# Fitting a nanobody to a TfoX N-terminal domain-containing protein

A helical surface that mixes acidic, basic and nonpolar side chains poses a chemical problem: a group that suits one residue may be repelled by its neighbour, and burying an unpaired charge is costly. Such a site lies on our target, a TfoX N-terminal domain-containing protein from Nocardioidaceae.

Target sequence: MAYDVELADRIRDVLETTDDLDVPSEVVEKQMFGGLGFLVGGHMAVAAGSRGDLMVRVDPDRAPELLALAHVEPMVMSGRPAEGWLRVAAEGCLEVDDLRRWVEVGLERVRQLPPKPGKG

Starting nanobody: QVQLVESGGGSVQAGGSLRLSCAASGQPFIQYNYGWFRQAPGKEREGVAALERITRRTYYADSVKGRFTVSLDNAKNTVYLQMNSLKPEDTALYYCAAVSIGRFRGLSPSGYSYWGQGTQVTVSA

All structures and binding outcomes here are predictions, with no experimental measurements behind them. Numbering runs sequentially along each chain, without an antibody scheme. Each candidate carries mutations in the binder and is compared with the parent, the best design so far.

## I30V

Q: Is predicted binding lower or higher after I30V?

A: Higher. In CDR1, I30 rests against target A68, whereas the shorter valine lies against target E65. Binder G102 loses its backbone hydrogen bond to target R101. The smaller side chain may fit more easily, though the contacts do not clearly explain the gain. This candidate becomes the parent.

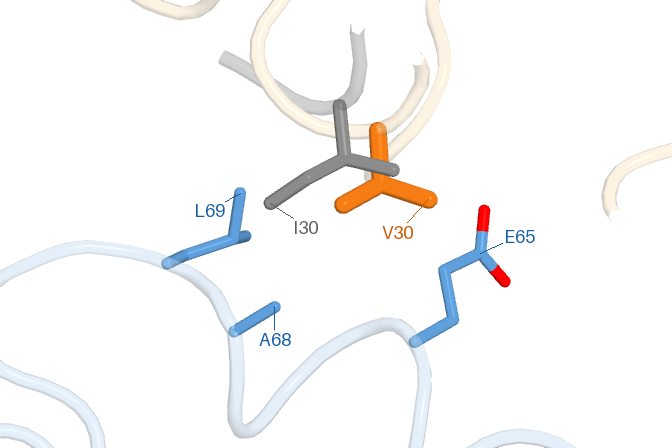
I30V near target E65, A68 and L69, with the old side chain gray, the new one orange and target residues blue. Throughout, dashed lines are the polar contacts of just the one model drawn; a bond that most other predictions lack is treated as absent in the text.

## R57Q/G102L

Q: What happens to binding if we go with R57Q/G102L?

A: Predicted binding gets much weaker, and no reliable pose emerges. In the parent, CDR2's R57 forms a salt bridge with target E104 and a hydrogen bond to the backbone of target D20. CDR3's G102 only grazes target R101. Either the lost charge or leucine's bulk could be responsible.

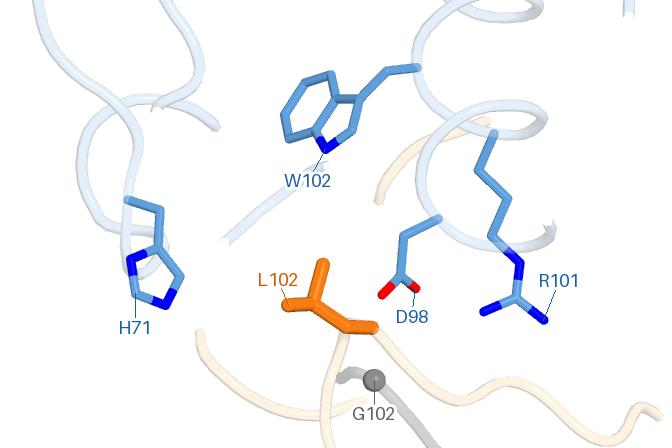
G102L near target D98, R101 and W102.

## I54V/R56T

Q: Is I54V/R56T tolerated without loss of affinity?

A: No, predicted affinity falls steeply, leaving the placement uncertain. In CDR2, I54 nestles against target L69, R101 and W102, while R56 pairs with target E65. Valine offers less nonpolar surface and threonine has no charge, so both may contribute.

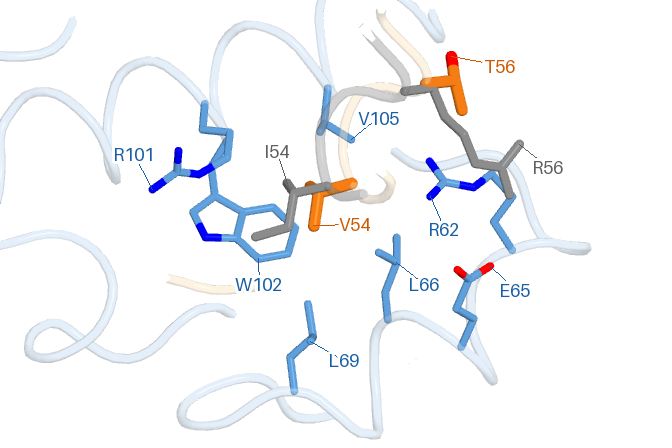
I54V/R56T near target R62, E65, L69, R101 and W102.

## E52G

Q: Is predicted binding lower or higher after E52G?

A: Far lower, with no dependable model of the complex. E52 in CDR2 lies against target R101 and forms a salt bridge with it. Glycine removes the side chain, probably depriving that arginine of its partner.

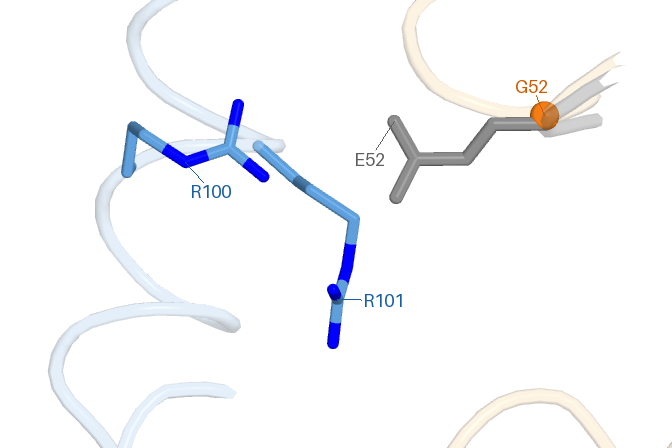
E52G laid onto the parent's pose, beside target R100 and R101.

## E52Y

Q: What happens to binding with E52Y?

A: It is predicted to weaken greatly, and the binder has no settled position. Tyrosine can stack against arginine but lacks glutamate's charge, which suggests that bulk alone does not satisfy target R101.

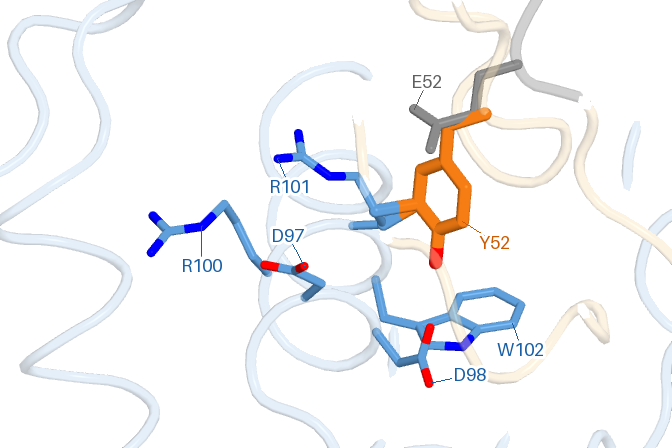
E52Y near target D98, R100, R101 and W102.

## R53N

Q: Is R53N tolerated without loss of affinity?

A: No, much of the predicted affinity is lost, and the pose becomes doubtful. R53 in CDR2 leans on target E65 and pairs with its charge. Short, neutral asparagine is unlikely to replace that interaction.

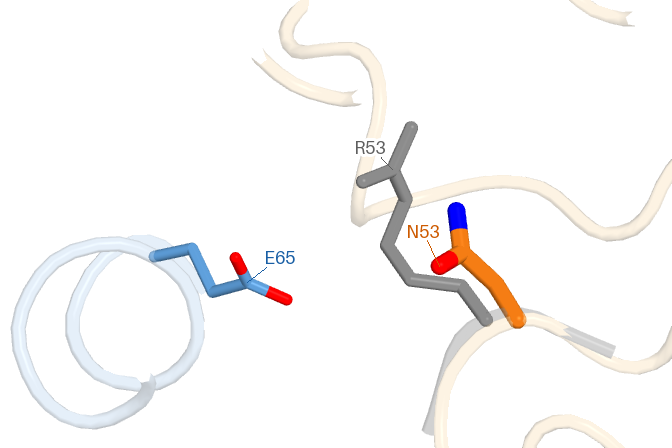
R53N beside target E65.

## R56K

Q: Is computed binding lower or higher after R56K?

A: Far lower, with no trustworthy pose. R56 bridges to target E65 while lying against the like-charged target R62. Lysine keeps the charge, so arginine's reach or its flat guanidinium group, which can stack on another arginine, probably matters.

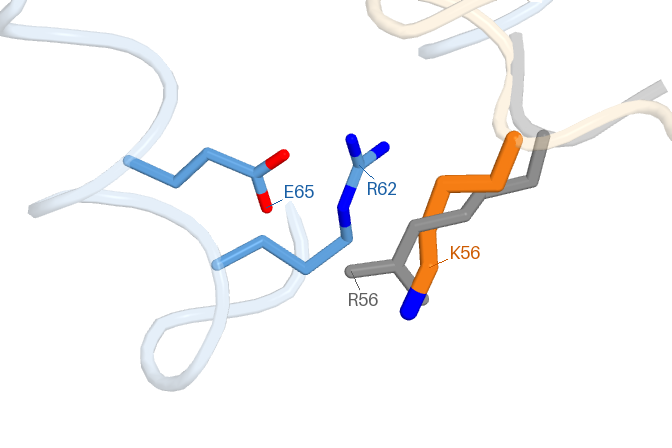
R56K beside target R62 and E65.

## T55I/G102R

Q: What happens to binding if we go with T55I/G102R?

A: Modelled binding gets much weaker, and the binder cannot be placed reliably. T55 in CDR2 sits against target R101 and E104. Isoleucine may crowd that charged spot, or the new arginine may repel target R101; the effects cannot be separated.

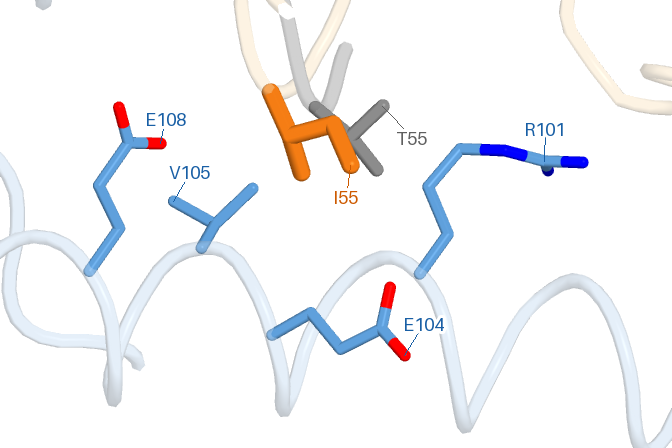
T55I near target R101, E104 and V105.

## N33D/I101V

Q: Is N33D/I101V tolerated without loss of affinity?

A: Yes, and predicted affinity even improves. Position 33 in CDR1 has no lasting target contact before or after. In CDR3, valine keeps isoleucine's nonpolar contact with target L69. Binder Q31 gains a hydrogen bond to the backbone of target A68, so the loops may settle differently, but neither mutation earns the credit alone. Both join I30V in the parent.

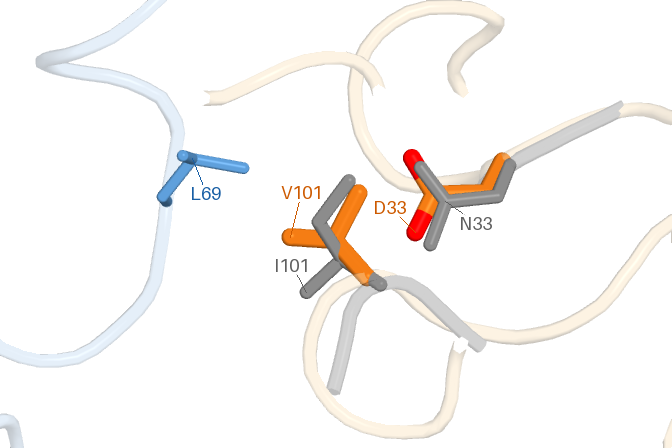
N33D/I101V, shown with target L69.

## E52D/R105N

Q: Is predicted binding lower or higher after E52D/R105N?

A: Far lower. The shorter D52 keeps the salt bridge to target R101 but loses the packing, while CDR3's position 105 makes no steady contact either way. Binder D33 and V101 gain polar interactions with target R101, yet V30 and Q31 release target E65 and A68. Reaching the arginine with a shorter acid may shift the binder, although R105N could also contribute.

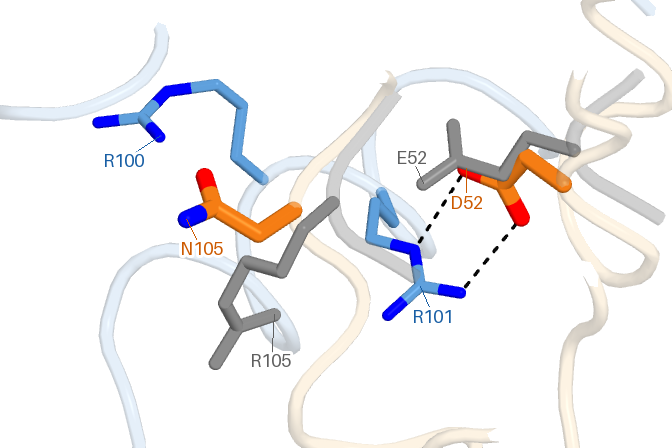
E52D/R105N, shown with target R100 and R101.

## R53M

Q: What happens to binding with R53M?

A: Predicted binding gets much weaker. Methionine preserves the backbone hydrogen bond to target R62 but gives up the packing and salt bridge with target E65. Binder Q31, I54 and R57 also lose contacts, suggesting that R53 steadies the wider interface.

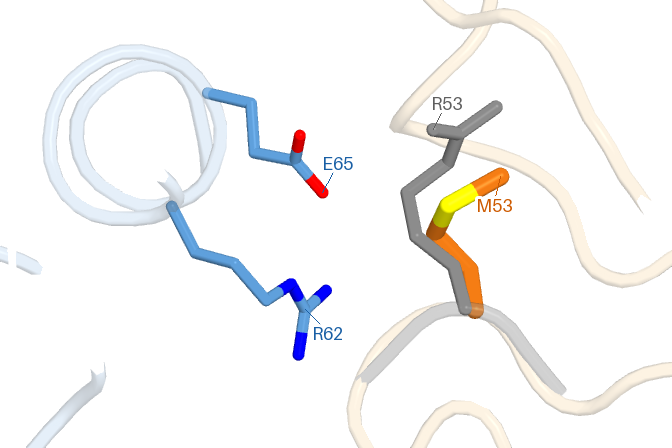
R53M beside target R62 and E65.

## I54T/F104R

Q: Is I54T/F104R tolerated without loss of affinity?

A: No, computed affinity drops sharply, and no convincing pose remains. Threonine would bring a hydroxyl to the nonpolar patch of target L69 and W102. CDR3's F104 only brushes target R101, but an arginine there could add repulsion.

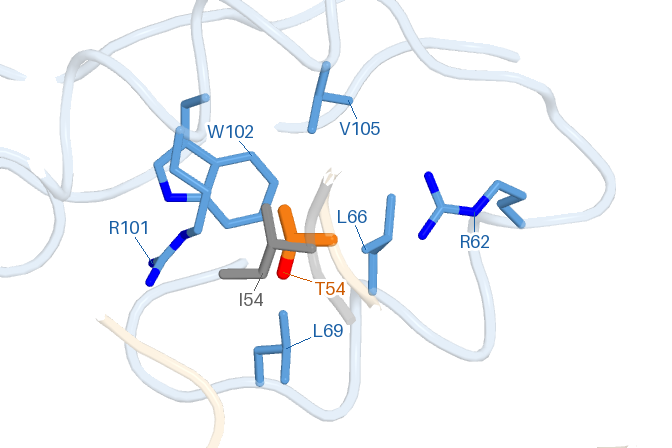
I54T near target L66, L69, R101 and W102.

## Q31F

Q: Is predicted binding lower or higher after Q31F?

A: Neither; it is essentially the same. This CDR1 position trades its hydrogen bond to the backbone of target A68 for packing against that residue, and binder V30 leaves target E65. Gains and losses appear to balance, and the parent keeps Q31.

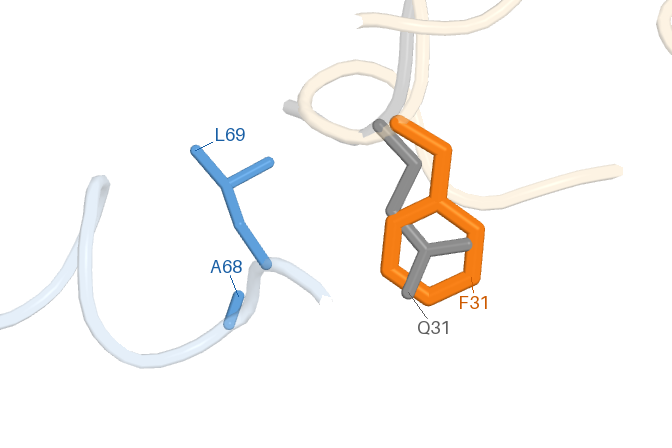
Q31F beside target A68 and L69.

## V30K

Q: What happens to binding if we go with V30K?

A: It is expected to weaken greatly, and the pose is unresolved. V30 touches target E65, so lysine might seem a natural partner. Its length or the cost of shedding water may outweigh any attraction.

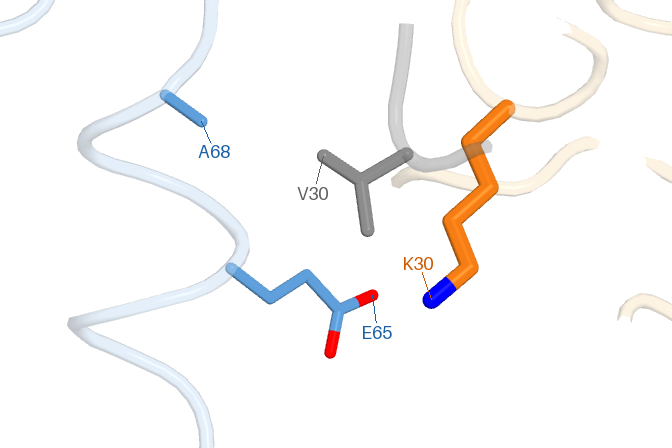
V30K beside target E65 and A68.

## R53Y/G102R

Q: Is R53Y/G102R tolerated without loss of affinity?

A: No, the predicted loss is large. Tyrosine still touches target E65, but a hydrogen bond replaces the salt bridge. Binder R102 pairs with target D98, and binder E52 gains a bridge to target R100 while nearing the like-charged target E104. Binder Q31 and R57 lose contacts. The new charge pairs apparently cannot offset these disruptions.

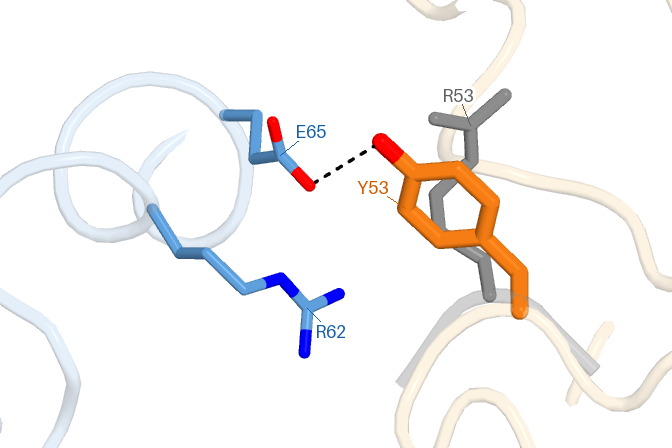
R53Y beside target R62 and E65.

## R53N/F104Q

Q: Is modelled binding lower or higher after R53N/F104Q?

A: Far lower. N53 keeps only the backbone hydrogen bond to target R62, and Q104 makes no lasting contact. Binder E52 and I54 lose their packing against target R101, and Q31 loses its hydrogen bond. R53N was harmful alone in the previous parent, so it may suffice to explain this.

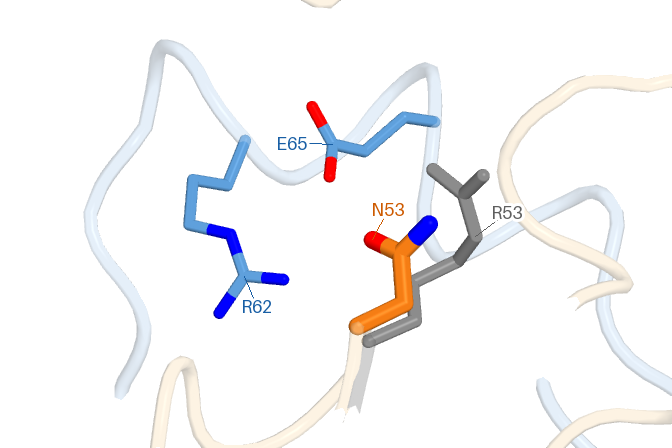
R53N beside target R62 and E65.

## R56N/R105Y

Q: What happens to binding with R56N/R105Y?

A: Predicted binding gets weaker. N56 stays against target R62 without the like charge, but forfeits the salt bridge to target E65. Binder R53 and R57 lose some packing, and position 105 still has no steady contact. The lost bridge plausibly outweighs the relieved repulsion, though R105Y may play a part.

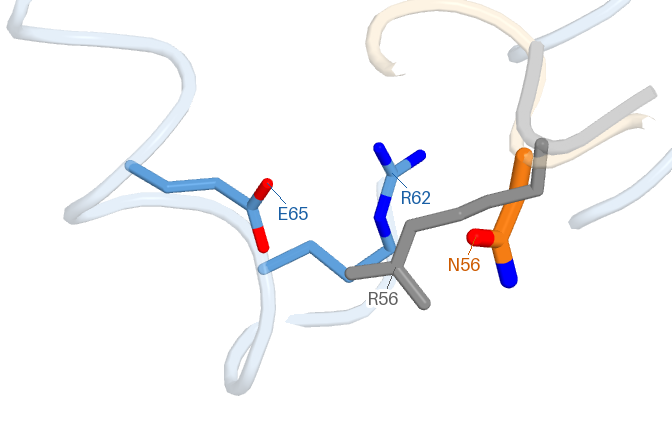
R56N beside target R62 and E65.

## V101W/R105M

Q: Is V101W/R105M tolerated without loss of affinity?

A: No, predicted affinity falls a long way. Tryptophan touches target L69 just as valine does, and neither residue at position 105 engages the target steadily. The contacts do not explain the loss.

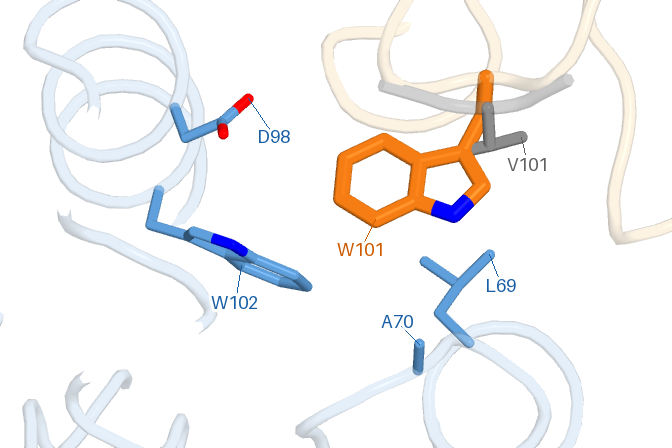
V101W near target L69, A70, D98 and W102.

## I30V/N33D/I101V in review

The best design overall carries I30V/N33D/I101V. It is predicted to bind far better than the starting nanobody, with moderate confidence in the modelled interface.

Final sequence: QVQLVESGGGSVQAGGSLRLSCAASGQPFVQYDYGWFRQAPGKEREGVAALERITRRTYYADSVKGRFTVSLDNAKNTVYLQMNSLKPEDTALYYCAAVSVGRFRGLSPSGYSYWGQGTQVTVSA

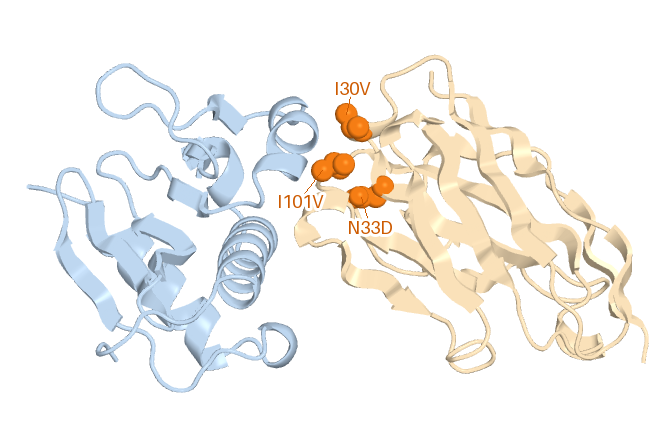
The final complex, with the target pale blue, the binder pale orange and the I30V/N33D/I101V side chains as orange spheres.

The predictions favor an interface carried by CDR2. They prefer glutamate at binder position 52 to meet target R101, and arginines at 53 and 56 to pair with target E65, which also hydrogen-bonds to framework N74. They also favor isoleucine at 54 against target L69 and W102, a small threonine at 55, and arginine at 57 facing target D20 and E104, although the evidence for those positions comes only from paired mutations.

Around this core, compact valines suit binder positions 30 and 101, the latter favored together with D33. Position 31 accepts either glutamine or phenylalanine beside target A68.

The predictions argue against neutralizing CDR2's charges and against lysine at 30 or 56. Bulky residues at 101 or 102 also warrant caution, though they appear only alongside other mutations. This target seems to want complementary charges on side chains whose length and shape also fit.